# Editing a minibinder against chloroplast 30S ribosomal protein 3

The target was the chloroplastic 30S ribosomal protein 3 of brown algae (Phaeophyceae), or possibly one domain of it.

Target sequence: MSNDNIYVFKILWSKNYLGLAVDKKLENNSTMPITTFFFWPRENGWQLLKEELSYKPWMSKDDSIDILNNYTTIINYWLSNVDEVEGITKLIRDSSKLKYELLGKF

Starting minibinder, 66 residues: MSERIRELLASGDPEERLRGQIMDLAYQIMERFPRPGPNSAAEIAELKRQLDETVRQLRAVKAAQQ

Backbone model:
């Protein structure tokens, strides 16, 4: 679990869908996209994310599990919250290991 | 296309224009899902590539504003 890698979840938060993609933060403050966007629930974003991470031979299994667990957490916050603002706010407060960037709220 | 997206796309602020493009691409992707055919899958993949590139441009604009 603990390691040097920092992952950034890029979020498109809508009433009807949750768009998510993952970047890896590089040492020079730039980021490298490691996935495309998946649009839950119209796509099975969890399965697609799992598959895309498996193509990365440099990716540790611990990091892949952590990313997938946090994806599930984001989905559950999105599903469970009555107020979209509350869901995003709680996610930010509860996720000490991951960085988030809200790209749009629809 | 929503009125909010049109306002962002018309903005004089490059960050706002890019955020509008992101929202518009997400809208276009969502339009393709209800009845995907062989061409829809390819169209969605290309729209996702454009979305990834637009997000990269947004980050570049935000970094240049520092």
């Amino acid at each position: 679990m603990s390691n040097d890698n920092i992952y950034v979840f890029k979020i498109l938060w809508s009433k009807n869908y949750l768009g998510l993609a993952v970047d890896k933060k590089l040492e020079n403050n730039s980021t490298m996209p490691i996935t495309t966007f998946f649009f839950w629930p119209r796509e099975n974003g969890w399965q697609l994310l799992k598959e895309e991470l498996s193509y990365k031979p440099w990716m540790s299994k611990d990091d892949s599990i952590d990313i997938l667990n946090n994806y599930t957490t984001i989905i559950n916050y999105w599903l469970s919250n009555v107020d979209e603002v509350e869901g995003i706010t709680k996610l930010i407060r509860d996720s000490s290991k991951l960085k988030y960037e809200l790209l749009g709220k629809f | 296309m929503s009125e909010r997206i049109r306002e962002l796309l018309a903005s004089g602020d490059p960050e706002e224009r890019l955020r509008g493009q992101i929202m518009d691409l997400a809208y276009q992707i969502m339009e393709r899902f209800p009845r995907p055919g062989p061409n829809s899958a390819a169209e969605i993949a290309e729209l996702k590539r454009q979305l990834d590139e637009t997000v990269r441009q947004l980050r570049a604009v935000k970094a240049a504003q520092q």

The site spanned strands and loops of the target, mixing hydrophobic residues such as F37, F39, L103 and F106 with the charged K10, D23, R42, E43 and E101. The binder met it with helices 2 and 3. All structures and changes in binding described here were computed by a model, not measured. Each mutant was made from the running best, initially the starting design, and compared with it.

## 1. L51M

Binder L51, in helix 3, rested against target F37 and F39. With methionine there, the mutant ranked about the same and was not kept. M51 retained both rings and reached target L12, as did binder I22, but binder D52 lost its hydrogen bond to target T36. The gains and the loss may have cancelled.

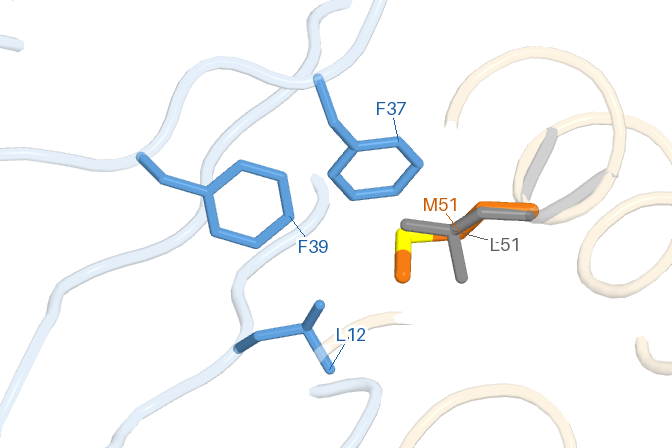
L51M beside target L12, F37 and F39, with the old side chain gray, the new one orange and target residues blue. Only one of the repeated predictions is pictured each time, with dashes for its possible hydrogen bonds; only those that persist from model to model count as bonds in the text.

## 2. L58M

Further along helix 3, L58 only grazed target L103. Methionine left predicted binding essentially unchanged, so leucine stayed. M58 lay more fully against L103, but that extra hydrophobic contact apparently counted for little.

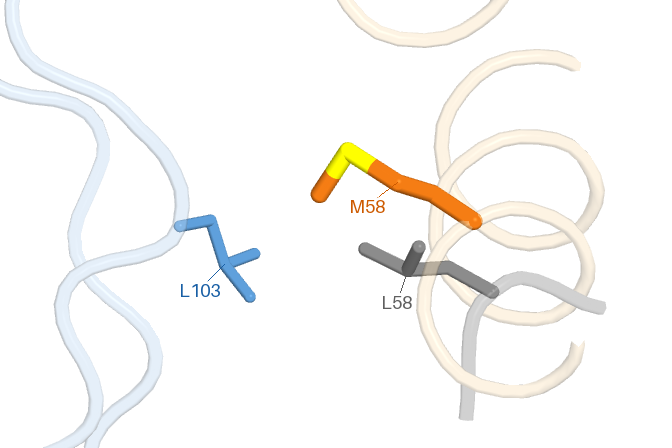
L58M next to target L103.

## 3. K48T

Binder K48 formed a salt bridge with target E43, hydrogen-bonded to the F37 backbone and leaned on F39. The threonine mutant was a poorer predicted binder. T48 merely brushed target T36 and F37, and contacts gained elsewhere did not compensate. Threonine probably lacked the reach and charge to replace lysine.

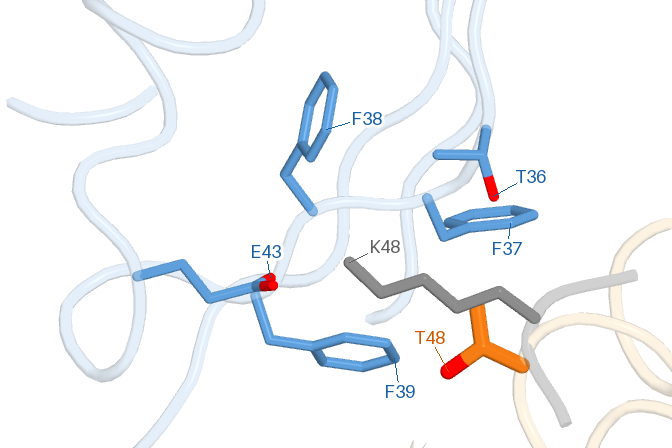
K48T among target T36, F37, F38, F39 and E43.

## 4. R19D

In helix 2, R19 made only glancing contact with target L102 and L103. Aspartate was predicted to impair binding greatly. D19 found no stable partner and the binder shifted, separating binder K48 from target F39 and breaking the salt bridge from binder K62 to target E101. The charge reversal may have mattered, though arginine's sparse contacts did not explain so large a loss.

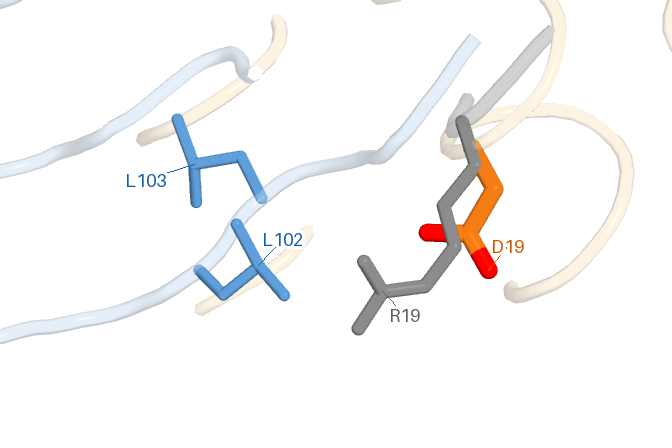
R19D near target L102 and L103.

## 5. R19E, K48I, L58Y and R59K

Binder R19 and L58 skimmed target L103, while K48 held target F37, F39 and E43. Binder R59 formed salt bridges with target D23 and E101 and a hydrogen bond with T31, close to the target's positive K10. The mutant ranked far lower, and the model could not place it reliably. Losing K48 plausibly contributed, as in mutant 3, but no edit was isolated.

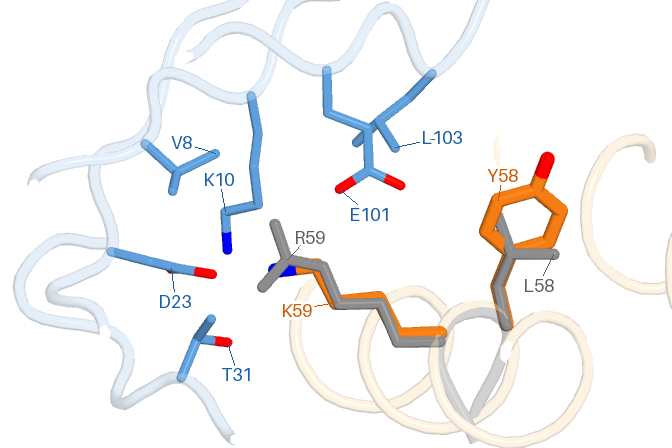
R59K and L58Y laid onto the earlier pose, near target K10, D23, E101 and L103.

## 6. A26K, P34V, L51V and D52A

Binder A26 sat against target F39 and F106, P34 grazed target R42, L51 touched target F37 and F39, and D52 hydrogen-bonded to target T36. This combination was a far poorer predicted binder. Its placement was uncertain, so new contacts could not be read. A long, charged lysine may have fitted badly where alanine had met aromatic rings, though any of the edits could have contributed.

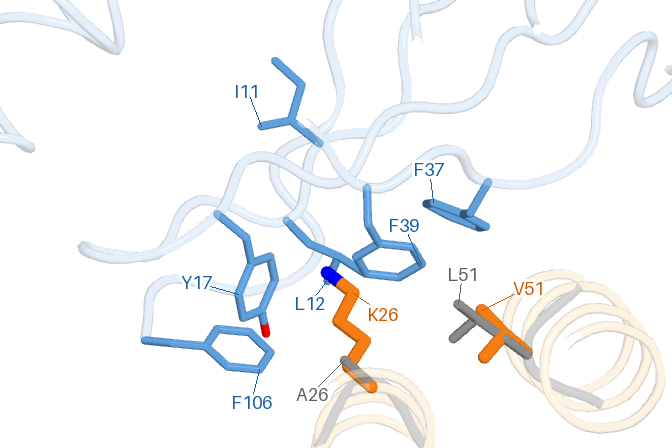
A26K and L51V overlaid on the earlier pose, with target F37, F39 and F106.

## 7. M30I, F33H, L51W and R59M

Binder M30, F33 and L51 surrounded target F39, and R59 paired with target D23 and E101. Replacing them together was predicted to impair binding severely. No dependable arrangement emerged. Reshaping the hydrophobic surface while removing salt bridges may have disturbed too much at once.

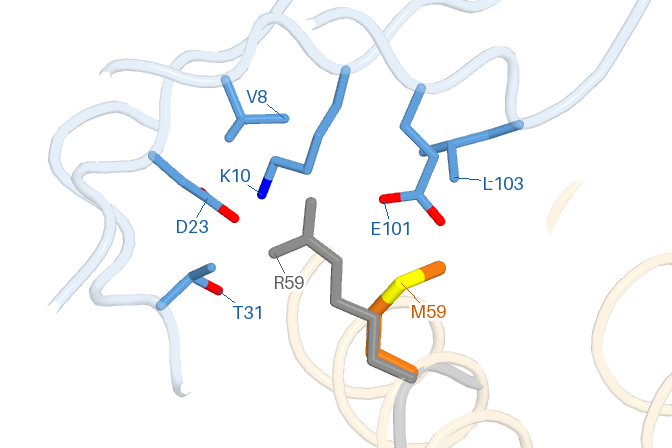
R59M laid onto the earlier pose, near target K10, D23, T31 and E101.

## 8. F33Y, K48T, D52T and R59V

Binder F33 and K48 both touched target F39 and E43, D52 bonded to target T36, and R59 bridged target D23 and E101. The mutant ranked far lower, leaving the starting design as the running best. The model found no convincing placement. K48T had been unfavorable alone, and the other edits probably added to the cost.

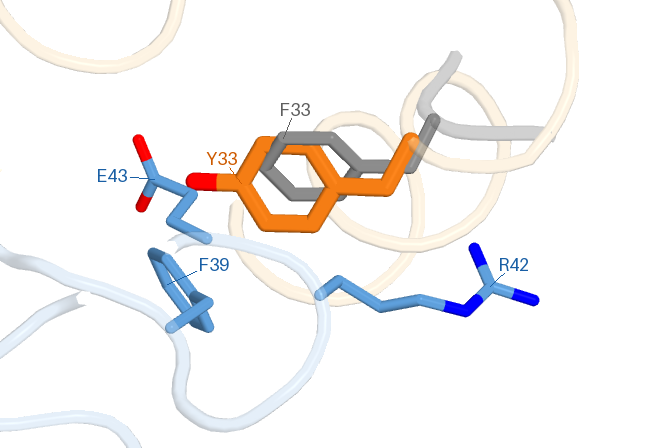
F33Y superimposed on the earlier pose, beside target F39, R42 and E43.

## 9. P34D

In helix 2, P34 made only light contact with target R42. Aspartate gave a far better predicted binder, which became the running best. D34 formed a salt bridge with R42, and binder R59 settled against target T31. The likely reason was charge complementarity, since a carboxylate now faced an arginine that proline had scarcely engaged.

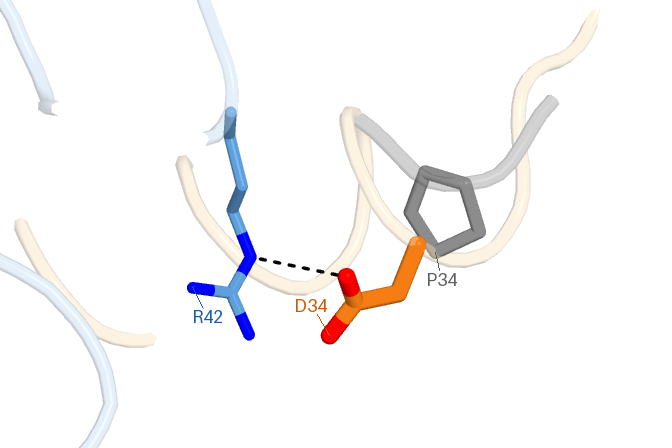
P34D beside target R42.

## 10. D34Q

Glutamine replaced the binder's new D34, the partner of target R42. The mutant ranked lower, so aspartate was retained. Q34 hardly touched R42, and binder K48 lost its packing against target F37, although the backbone of binder F33 gained a hydrogen bond to R42. This suggested that the negative charge mattered, beyond simply having a polar residue there.

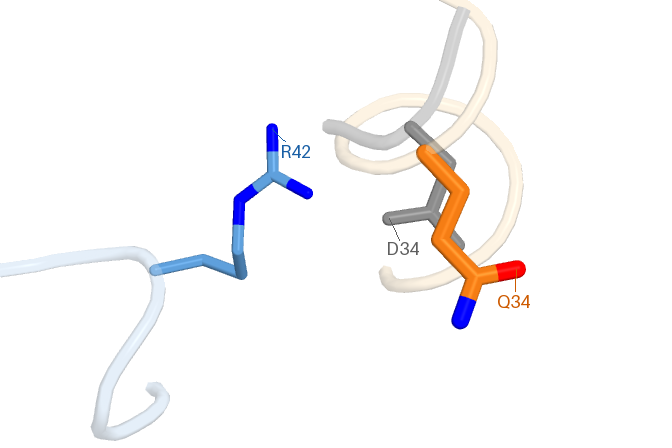
D34Q beside target R42.

## 11. F33I, K48T, L51F and R59L

In the running best, F33, K48 and L51 all met target F39, while R59 engaged target D23, T31 and E101. These edits were predicted to impair binding greatly. The complex could not be modelled with confidence. D34 apparently could not offset the combined changes in shape and charge.

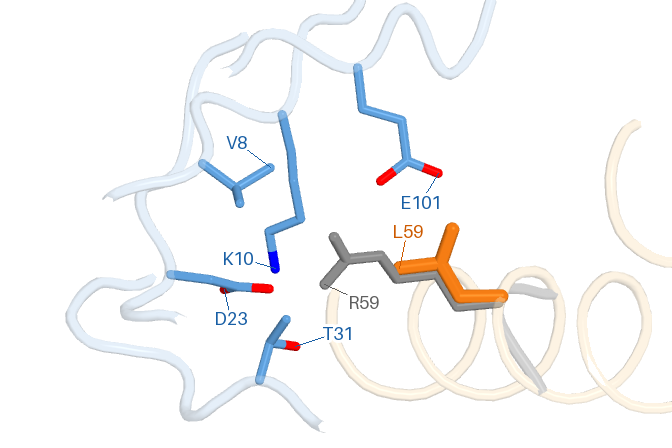
R59L laid onto the earlier pose, near target K10, D23, T31 and E101.

## 12. M30R, F33L, K48Q and L51R

Binder M30 lay against target Y17, F39 and R42, and L51 against target L12, F37 and F39. Binder F33 and K48 also bordered F39. The mutant was a much poorer predicted binder, with no trustworthy placement. Burying arginines against largely nonpolar surface was probably costly, but their effect could not be separated from the other edits.

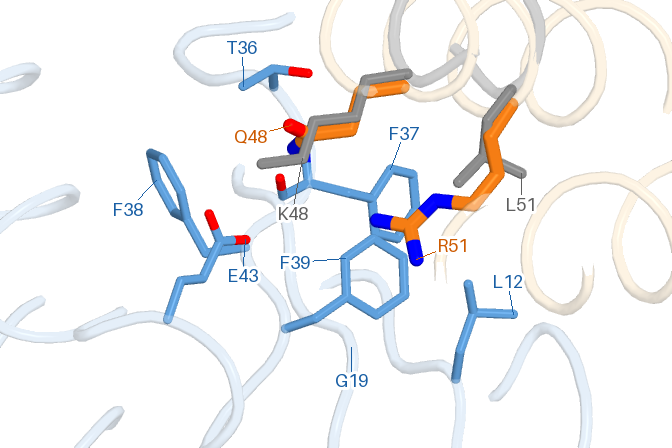
K48Q and L51R overlaid on the earlier pose, with target L12, F37, F39 and E43.

## 13. R19Y, D24L, R59Q and K62R

In the running best, R19 hydrogen-bonded to the backbone of target L103, and D24 had no lasting target contact. Binder R59 and K62 both formed salt bridges with target E101, and R59 also with target D23. The mutant ranked higher, and all its edits were carried forward.

Y19 lay against target G104 and F106 and hydrogen-bonded to the K105 backbone. Q59 hydrogen-bonded to target E101 and R62 to the target's L103 backbone, while L24 remained unengaged. Binder M1 and A26 lost contact with target F106. The aromatic packing and new hydrogen bonds may have outweighed the lost salt bridges, but no single edit could be credited.

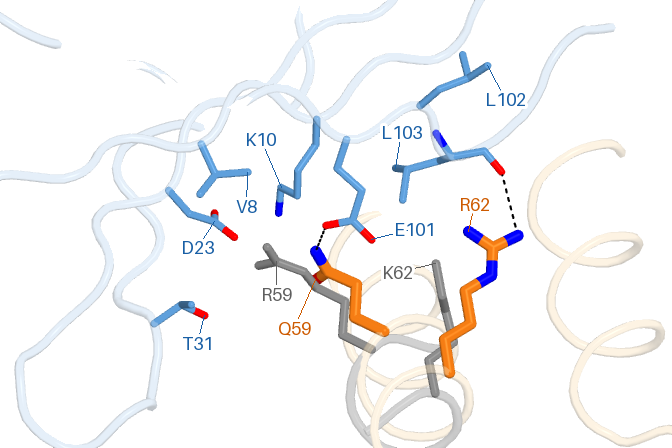
R59Q and K62R near target D23, E101, L102 and L103.

## 14. I29H, L51F, D52L and R62H

Binder I29 and L51 both touched target F39, while D52 and R62 hydrogen-bonded to target T36 and the L103 backbone, respectively. The mutant ranked far lower and was dropped. It docked differently, with H29 on target P33, F51 on target F37 and L103, H62 at target Y17 and F106, and L52 without a steady partner. These contacts seemingly made a poor substitute for the earlier arrangement.

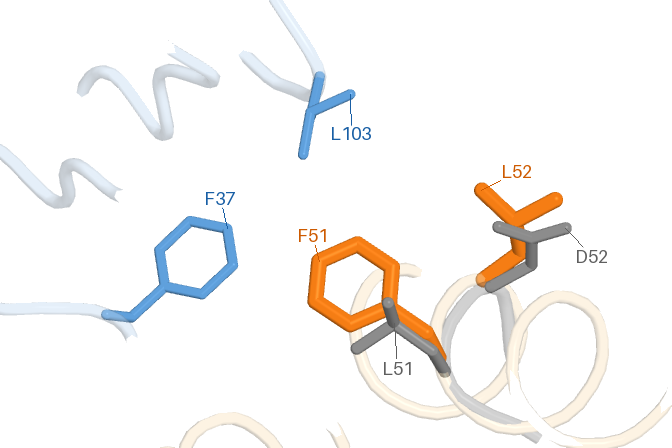
L51F and D52L with target F37 and L103, the old binder laid onto the new pose.

## 15. M30I

Binder M30 touched target Y17, F39 and R42. Isoleucine made no appreciable difference to predicted binding, and methionine stayed. I30 kept the aromatic contacts but lost R42, while binder A26 gained contact with F39. Either hydrophobic side chain appeared adequate.

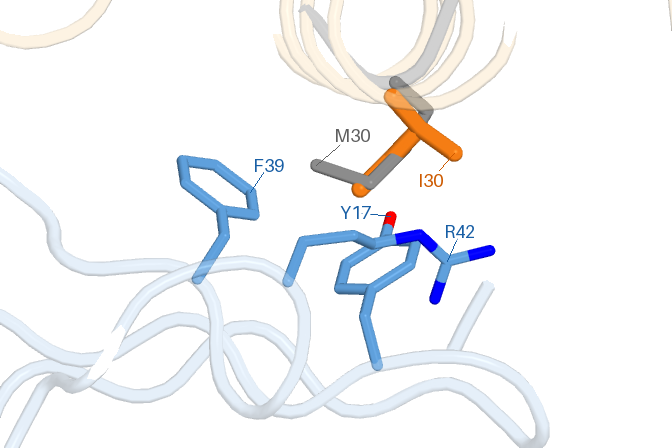
M30I among target Y17, F39 and R42.

## 16. E7R, F33Y, D52N and L58Y

E7, in helix 1, had no steady target contact. Binder F33 rested on target R42 and E43, D52 bonded to target T36, and L58 brushed target L103. Together the edits were predicted to impair binding sharply, and none was kept.

Y33 added a hydrogen bond to E43, but N52 lost the bond to T36, Y58 still only brushed L103, and R7 stayed unengaged. Binder Y19, K48 and R62 also lost interactions with target F106, F37 and L103, respectively. Loosening across the interface probably outweighed the added bond.

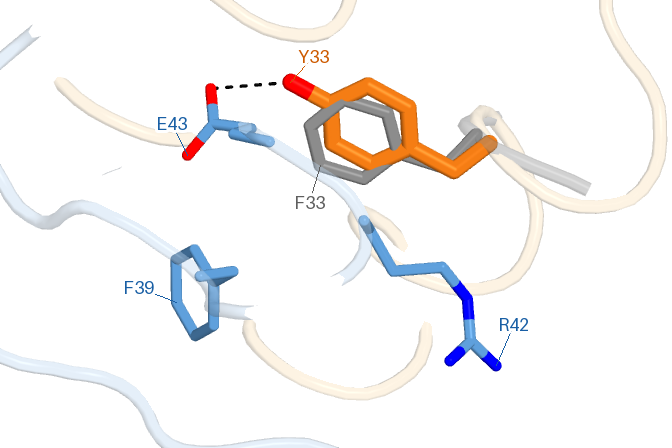
F33Y beside target F39, R42 and E43.

## The best design and what this target wants

The overall best was mutant 13, carrying R19Y, D24L, P34D, R59Q and K62R. It ranked far higher than the start, with a confidently predicted interface.

Final sequence: MSERIRELLASGDPEERLYGQIMLLAYQIMERFDRPGPNSAAEIAELKRQLDETVRQLQAVRAAQQ

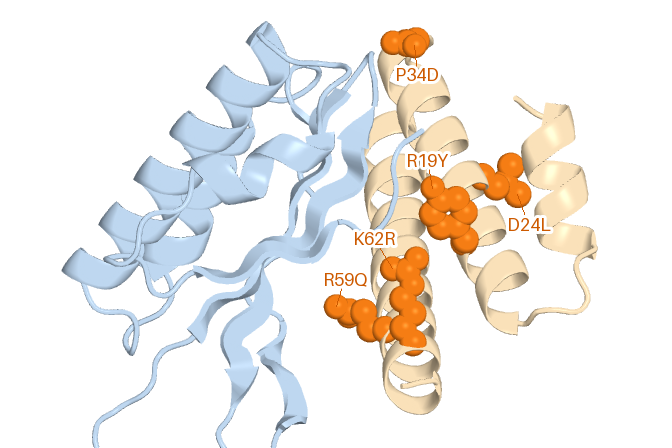
The final complex, with the target pale blue, the binder pale orange and side chains that differ from the start as orange spheres.

The predictions favor a hydrophobic center, with binder I29, M30, L51 and V55 covering the patch around target F37 and F39, and binder I22 and M23 meeting target F106. Methionine at 51 or 58 and isoleucine at 30 were tolerated without benefit.

Around that center, the clearest preferences are for aspartate at binder position 34, facing target R42, and lysine at 48, reaching target E43 and the F37 backbone. Binder Y19, Q59 and R62, which contact the target's C-terminal stretch, are supported only as a group with L24. The best design also keeps F33 against target R42 and E43, and D52 bonded to target T36, though neither was edited alone.

The predictions argue against aspartate at binder position 19, threonine at 48 and glutamine at 34. They also disfavor replacing several central contact residues at once, which consistently gave far poorer predicted binders.